# Tuning a nanobody against a DUF952 protein

The surface this nanobody covers on its target, a DUF952 domain-containing protein from Actinomycetes, combines a helix with a neighbouring strand. In the starting design, CDR1, CDR2 and part of the framework sit over the helix, while CDR3 pairs with the strand through backbone hydrogen bonds. All structures and binding effects here are computed, not measured, and may be mistaken.

Target sequence: MTIYHIAARSSWDAAVATGEYRVSTLEQSLDEVGFIHASFADQIAGTADRFYRPAAEAGVRLCVLVIDEDSVRAAGTEIREEAGNGQRFPHIYGPLATDCVTEVREAAFGADGAFRY

Starting nanobody: EVQLLESGGGEVQPGGSLRLSCAASGFTVSGSVMSWYRQAPGKQREWVSVILDDDSTIYAESVKGRFTISRDNAKNTLYLQMSSLRAEDTAVYYCAKLPDLPPRYRVNNLLYWGQGTLVTVKP

Co-folded model of the target and the binder:
């Protein structure tokens, strides 16, 4: 199964250097929150609108991490599906090894306001 | 072709300082994500520091406050200023270029590595 995470480009680049991604949402770390927020494919646009639009408007470059759920579990990291905002979201309970990310897509809000990735 | 050449290693007393250089060719250091790694004898290579495309910098906990990563874009060169050196800093230091982010890419990316420069901190 594939899950997705919206990341600041700079946070992903740092993770490539270290081998681990440890950011939950923008400036909030895995240690502060206890898990990394993720999304199913149909949740990405709503998540971007609710939590990432102000950062993008401030010039933060965003990307979408395409994550292989089976690889995350094989690395010993638990994924729980938990409720939020009337939906259920995948939460990654531990650091995300960069090897579990199969693709990285540059992402932005277009002139029409739609999140594209 | 991407090439990276480290220099500036040598012997130093504990508490001393060294500046490592990494001369780059085949790409521009400005706007590239670049990093330093080190490998002590018998150990795995470990990450030391990274400079991001916007010049922000991040350090491994073991070197925070003692090492500074920087670059000189006019000389196309990456630096690692090391101070307050300790015996455990003895290692071969490697400069690396991280992959650029295209519109889409597969994460089976390869870092470009230099040949390394030896730093020895005397006991």
């Amino acid at each position: 199964m594939t899950i997705y995470h919206i990341a600041a480009r700079s946070s992903w680049d740092a993770a490539v250097a270290t081998g681990e991604y440890r950011v939950s949402t923008l400036e909030q770390s895995l240690d502060e929150v206890g898990f990394i927020h993720a999304s199913f494919a149909d949740q990405i646009a709503g998540t971007a609108d609710r939590f990432y639009r102000p950062a993008a408007e401030a010039g933060v470059r965003l990307c979408v991490l395409v994550i292989d759920e089976d690889s995350v579990r094989a690395a010993g990291t638990e994924i729980r599906e938990e409720a939020g905002n009337g939906q259920r979201f995948p939460h990654i309970y531990g650091p995300l090894a960069t090897d579990c990310v199969t693709e990285v897509r540059e992402a932005a809000f277009g002139a029409d306001g739609a999140f594209r990735y | 072709e991407v090439q990276l050449l480290e220099s500036g290693g040598g012997e130093v007393q504990p508490g001393g300082s060294l500046r490592l250089s990494c001369a780059a060719s085949g790409f521009t250091v400005s706007g590239s994500v670049m990093s330093w790694y080190r490998q002590a004898p018998g150990k795995q290579r470990e990450w030391v520091s990274v400079i991001l495309d916007d010049d922000s910098t991040i350090y491994a906990e073991s070197v925070k406050g003692r090492f500074t990563i920087s670059r000189d874009n006019a000389k196309n060169t990456l630096y690692l200023q090391m101070s307050s050196l300790r015996a455990e800093d003895t290692a071969v230091y490697y400069c690396a270029k991280l992959p650029d982010l295209p519109p889409r890419y597969r994460v089976n990316n390869l870092l470009y590595w230099g040949q390394g420069t030896l730093v020895t901190v005397k006991p």

Numbering runs sequentially along each chain, with no antibody scheme. Each round mutates the parent sequence, meaning the best design so far.

## 1. Leu52Ile

Leu52Ile, compared with the parent sequence, is predicted to reduce affinity. In CDR2, Leu52 rests against target Asp13 and Ala14, whereas isoleucine only grazes target Ser10. Binder Tyr37 gains packing against target Ala17, but CDR3 loses contacts with target Arg9 and Trp12. Branching closer to the backbone probably fits this helix less well, and Leu52 stays.

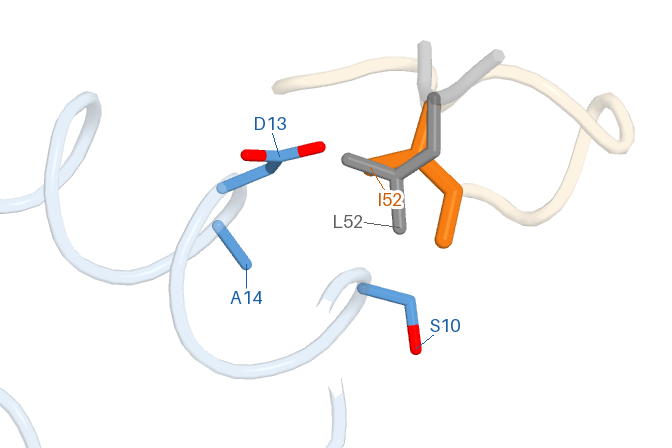
Leu52Ile beside target Ser10, Asp13 and Ala14, with the old side chain gray, the new one orange and target residues blue. The close-ups each come from a single predicted structure, whose polar contacts are dashed; the text follows the consensus of the predictions, so the two can differ.

## 2. Leu52Glu

With Leu52Glu, the binder is expected to grip the target far worse. The variant cannot be placed reliably, so its contacts are unknown. A likely problem is trading leucine's nonpolar packing for a negative charge beside target Asp13.

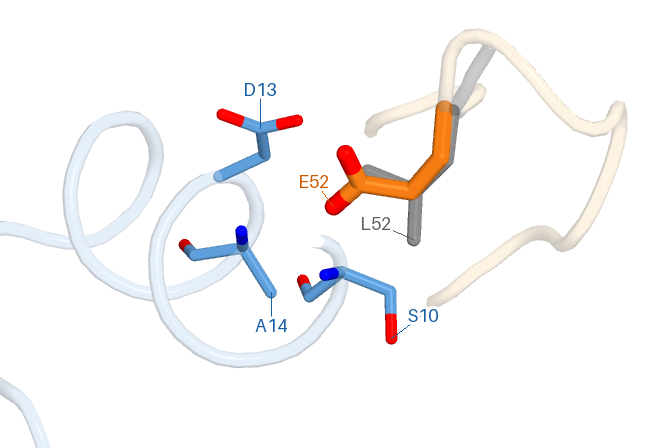
Leu52Glu laid onto the parent's pose, near target Ser10, Asp13 and Ala14.

## 3. Leu98Arg

For the binder carrying Leu98Arg, the modelled association is heavily disfavored relative to the parent sequence. Leu98 in CDR3 makes a hydrophobic contact with target Val16, and no dependable binding geometry emerges with arginine. A long, charged side chain presumably suits that nonpolar spot poorly.

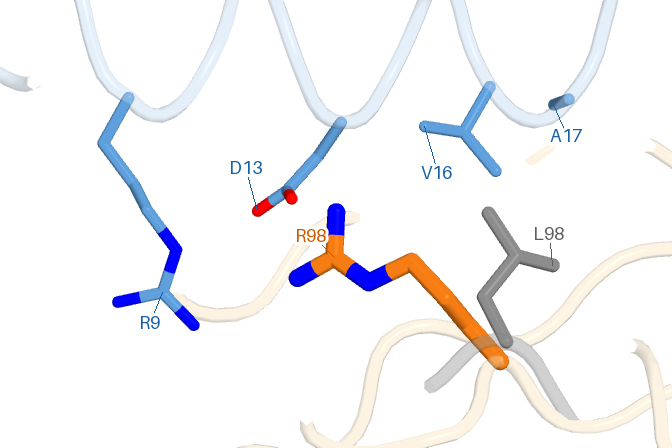
Leu98Arg overlaid on the parent's pose, with target Arg9, Asp13, Val16 and Ala17.

## 4. Tyr105Met

Relative to the parent sequence, Tyr105Met makes the predicted interaction neither stronger nor weaker. Tyr105 in CDR3 hydrogen-bonds to target Trp12 and meets target Val104 through both packing and a backbone hydrogen bond. Methionine keeps only the backbone bond. A new hydrogen bond from binder Asn109 to target Asp99 may compensate, but Tyr105 is retained.

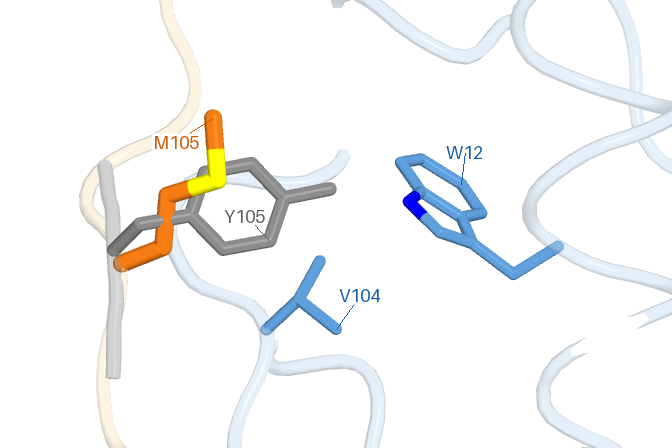
Tyr105Met next to target Trp12 and Val104.

## 5. Val50Phe

Carrying Val50Phe, the binder forms a computed interaction far weaker than the parent's. Val50 in CDR2 sits against target Ala17, while the phenylalanine variant has no trustworthy placement. The ring is probably too bulky this close to the helix.

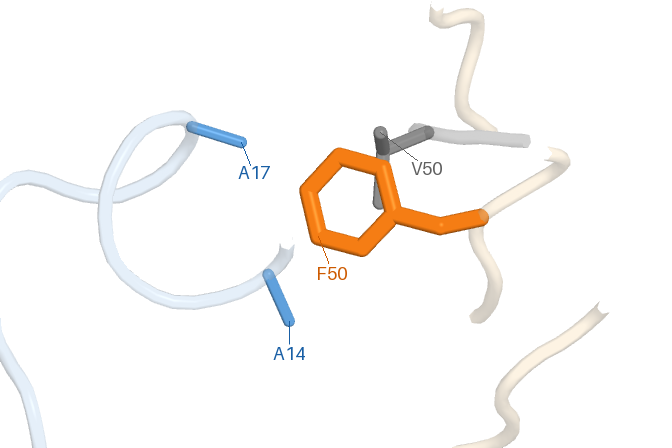
Val50Phe with target Ala14 and Ala17.

## 6. Val107Thr

Val107Thr is predicted to reduce affinity sharply compared with the parent sequence. Val107 in CDR3 nestles among target Trp12, Val101, Thr102 and Glu103, and its backbone hydrogen-bonds to that of Thr102. With threonine, the binding arrangement becomes uncertain. Since the shapes are so similar, the likely cost is burying a hydroxyl where a methyl group sat.

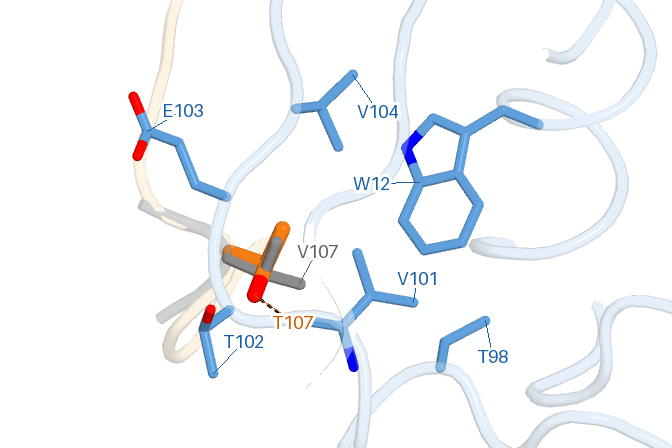
Val107Thr among target Trp12, Thr98 and Val101 through Val104.

## 7. Leu101His

With Leu101His, the binder is expected to grip the target better. Leu101 in CDR3 leans on target Arg9 and Val104. Histidine gives up Val104 but stays against Arg9, hydrogen-bonds to it through both backbone and side chain, and also bonds to target Asp13. Binder Asn109 gains a hydrogen bond to target Asp99 too.

A ring that can donate and accept hydrogen bonds plausibly suits these charged neighbours better than leucine does. His101 joins the parent sequence.

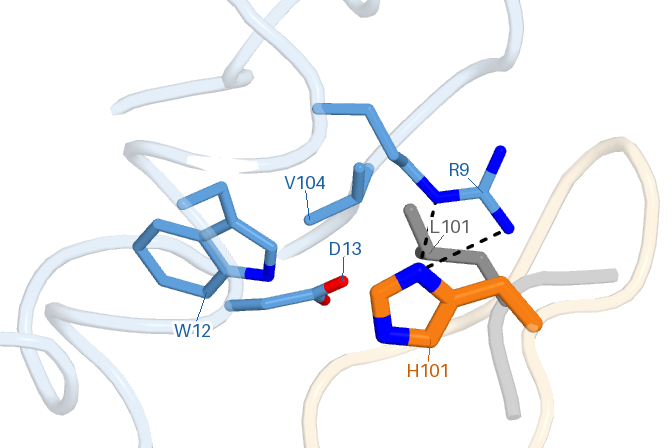
Leu101His with target Arg9, Trp12, Asp13 and Val104.

## 8. His101Gln

For the binder carrying His101Gln, the predicted association is disfavored relative to the new parent. Glutamine loses histidine's hydrogen bonds and merely brushes target Arg9 and Glu106. The binder shifts, bringing its Asp100 and Pro102 into contact but breaking CDR3's hydrogen bonds to target Trp12 and to the backbone of target Val104 and Glu106. Polarity alone seems insufficient, and His101 stays.

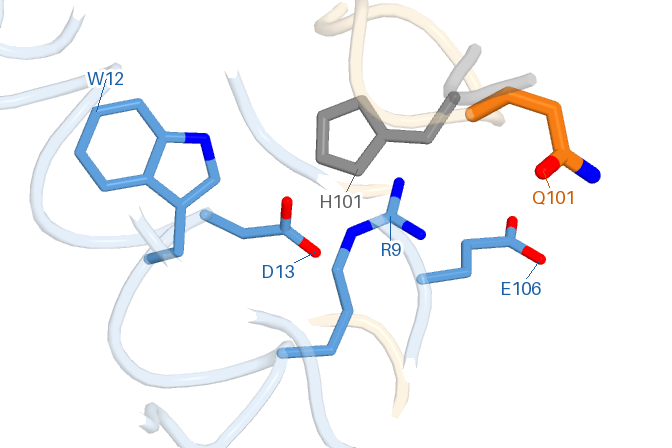
His101Gln near target Arg9, Trp12, Asp13 and Glu106.

## 9. Ile58Val

Relative to the parent sequence, Ile58Val makes the modelled interaction weaker. Ile58 in CDR2 just reaches target Ala14, and the shorter valine makes no lasting contact. The extra reach may help, though so light a touch hardly explains the result.

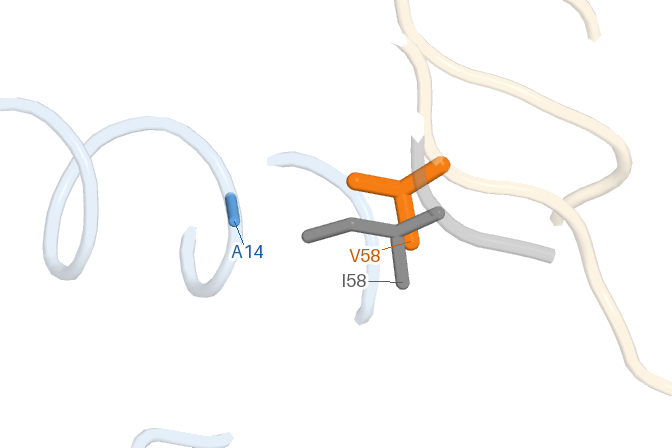
Ile58Val beside target Ala14.

## 10. Pro99Arg

Carrying Pro99Arg, the binder forms a predicted interaction far stronger than that of the parent sequence. Neither residue at this CDR3 position contacts the target consistently. The changes appear elsewhere: binder Leu110 and Leu111 now settle against target Val16, while binder Asn109 loses its bond to target Asp99.

The benefit therefore looks indirect. Removing proline's backbone constraint may let the loop cover more hydrophobic surface, although this round cannot separate losing proline from gaining arginine. Arg99 is carried forward alongside His101.

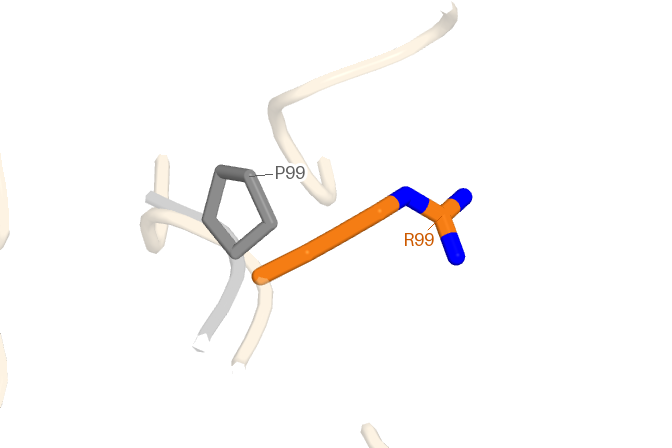
Pro99Arg, with no target residue close enough to be drawn.

## 11. Asn108Arg

Asn108Arg, compared with the updated parent, is predicted to preserve affinity. Neither side chain engages the target steadily from this CDR3 position, which may be why the added charge matters little. The parent keeps Asn108.

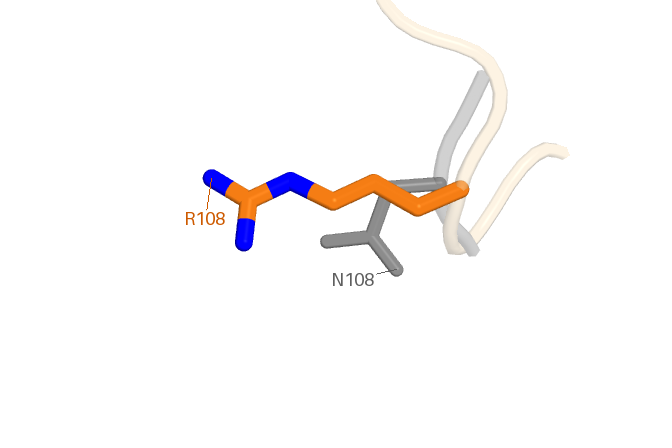
Asn108Arg, with no target residue near enough to show.

## 12. Val33Ile

With Val33Ile, the modelled binder grips the target far worse. Both residues lie against target Asp13 from CDR1, so the contacts do not explain the drop. Crowding by the extra carbon is one possibility.

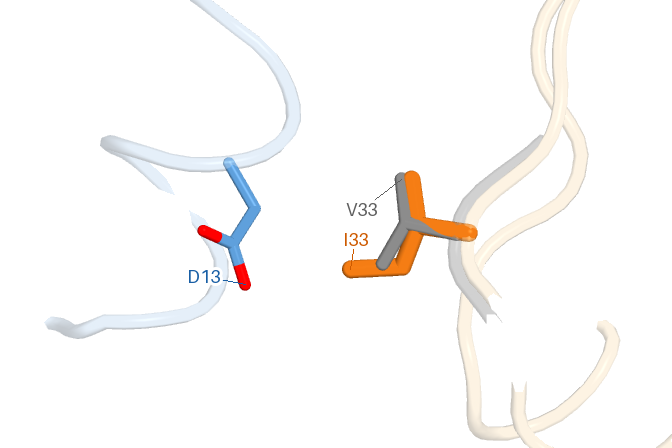
Val33Ile next to target Asp13.

## 13. Ser35Asp

For the binder carrying Ser35Asp, the computed association is strongly disfavored relative to the parent sequence. Ser35 in CDR1 lightly touches target Ala17, and the aspartate variant finds no convincing docked position. Burying a larger, charged group beside alanine is probably costly.

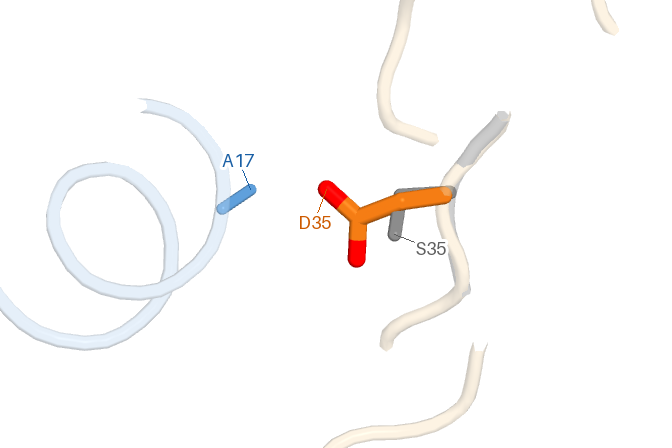
Ser35Asp superimposed on the parent's pose, beside target Ala17.

## 14. Tyr105Leu

Relative to the parent sequence, Tyr105Leu makes the predicted interaction much weaker. Leucine keeps the backbone bond to target Val104 but loses tyrosine's packing there and its hydrogen bond to target Trp12. Binder Pro103 also stops packing against target Glu106.

Methionine gives up the same tyrosine contacts without a clear penalty, so those losses alone are an incomplete explanation. Branched leucine may adapt less readily, and the parent sequence also differs between these rounds.

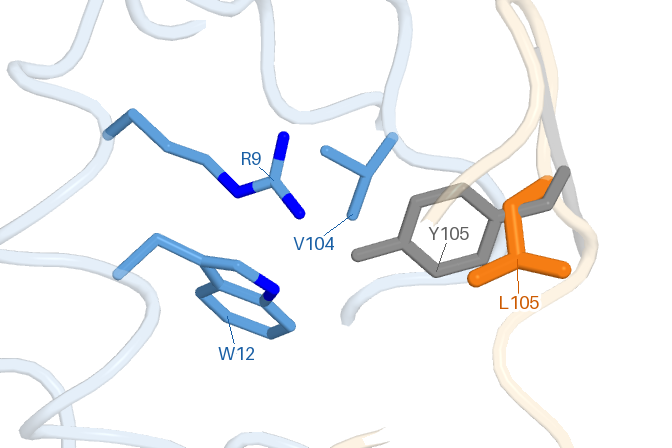
Tyr105Leu with target Arg9, Trp12 and Val104.

## 15. Val50Leu

Carrying Val50Leu, the binder is expected to interact more weakly than the parent sequence. Leucine keeps valine's contact with target Ala17 and also reaches target Ala14, yet the added contact brings no benefit. Together with the larger penalty for phenylalanine, this suggests limited room.

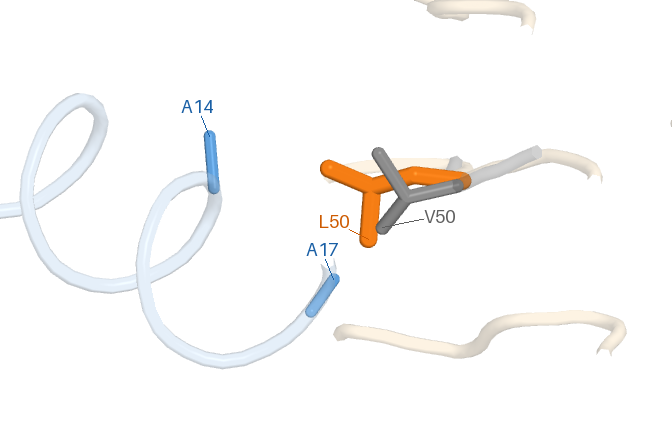
Val50Leu against target Ala14 and Ala17.

## 16. Val107Trp

Val107Trp, compared with the parent sequence, is predicted to reduce affinity greatly. Tryptophan keeps contact with target Trp12 and Val101 and the backbone bond to Thr102. It trades packing against target Thr102 and Glu103 for Val16 and Thr98, and hydrogen-bonds to the Thr98 backbone. Meanwhile, binder Tyr105 loses its bond to target Trp12. The large ring probably disturbs a site that valine already fills well.

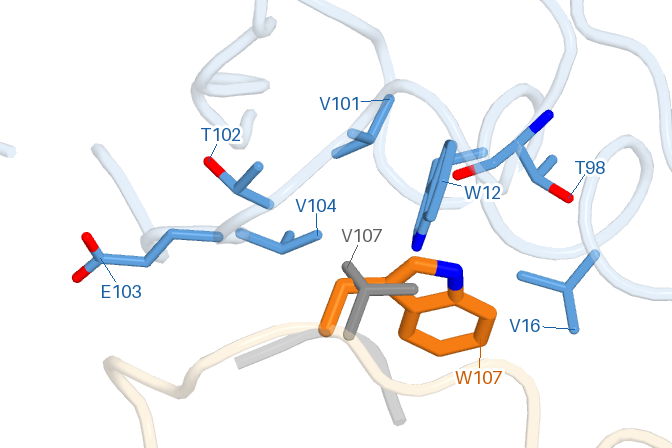
Val107Trp among target Trp12, Val16, Thr98 and Val101 through Val104.

## 17. Pro103Glu

With Pro103Glu, the binder's predicted grip is worse than the parent's. Pro103 in CDR3 rests against target Glu106 and shares a backbone hydrogen bond with it. Glutamate preserves the bond but replaces the packing with a nearby like charge, making repulsion a likely cause. Pro103 stays.

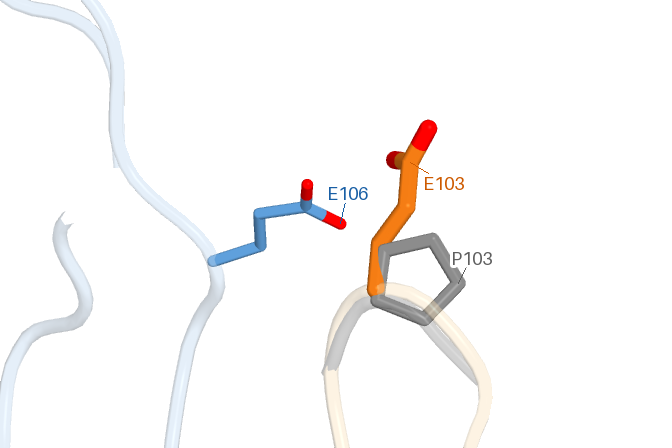
Pro103Glu beside target Glu106.

## The resulting design and what this target wants

The best design overall carries Leu101His and Pro99Arg and is predicted to bind far better than the starting nanobody, with a confidently modelled interface.

Final sequence: EVQLLESGGGEVQPGGSLRLSCAASGFTVSGSVMSWYRQAPGKQREWVSVILDDDSTIYAESVKGRFTISRDNAKNTLYLQMSSLRAEDTAVYYCAKLRDHPPRYRVNNLLYWGQGTLVTVKP

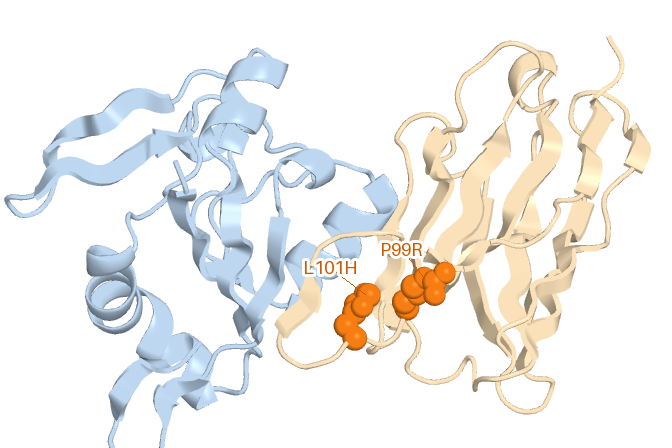
The whole final complex, with the target pale blue, the binder pale orange and the Arg99 and His101 side chains as orange spheres.

Along the target helix, the predictions favor close, largely nonpolar packing. Binder Val33, Val50 and Leu52 cover target Asp13, Ala14 and Ala17, while binder Leu98, Leu110 and Leu111 gather around target Val16. Framework Tyr37 and Trp47 also meet target Ala17, though neither is tested by mutation.

Along the strand, they favor backbone pairing through binder Pro103, Tyr105 and Val107, with a compact hydrophobic side chain at 107. Tyrosine suits 105, where methionine is tolerated in the starting background. Binder Arg104, also untested, forms a salt bridge with target Glu103.

Elsewhere in CDR3, they favor arginine over proline at 99 and histidine over leucine or glutamine at 101. Neither Arg99 nor His101 is among the steady contacts in the final model, so both may work partly through loop shape.

The binder changes that the predictions argue against are extra bulk at 33, 50 and 107, isoleucine at 52, a shorter side chain at 58, leucine at 105, a hydroxyl at 107, charge at 35 or 98, and acidic side chains facing target Asp13 or Glu106.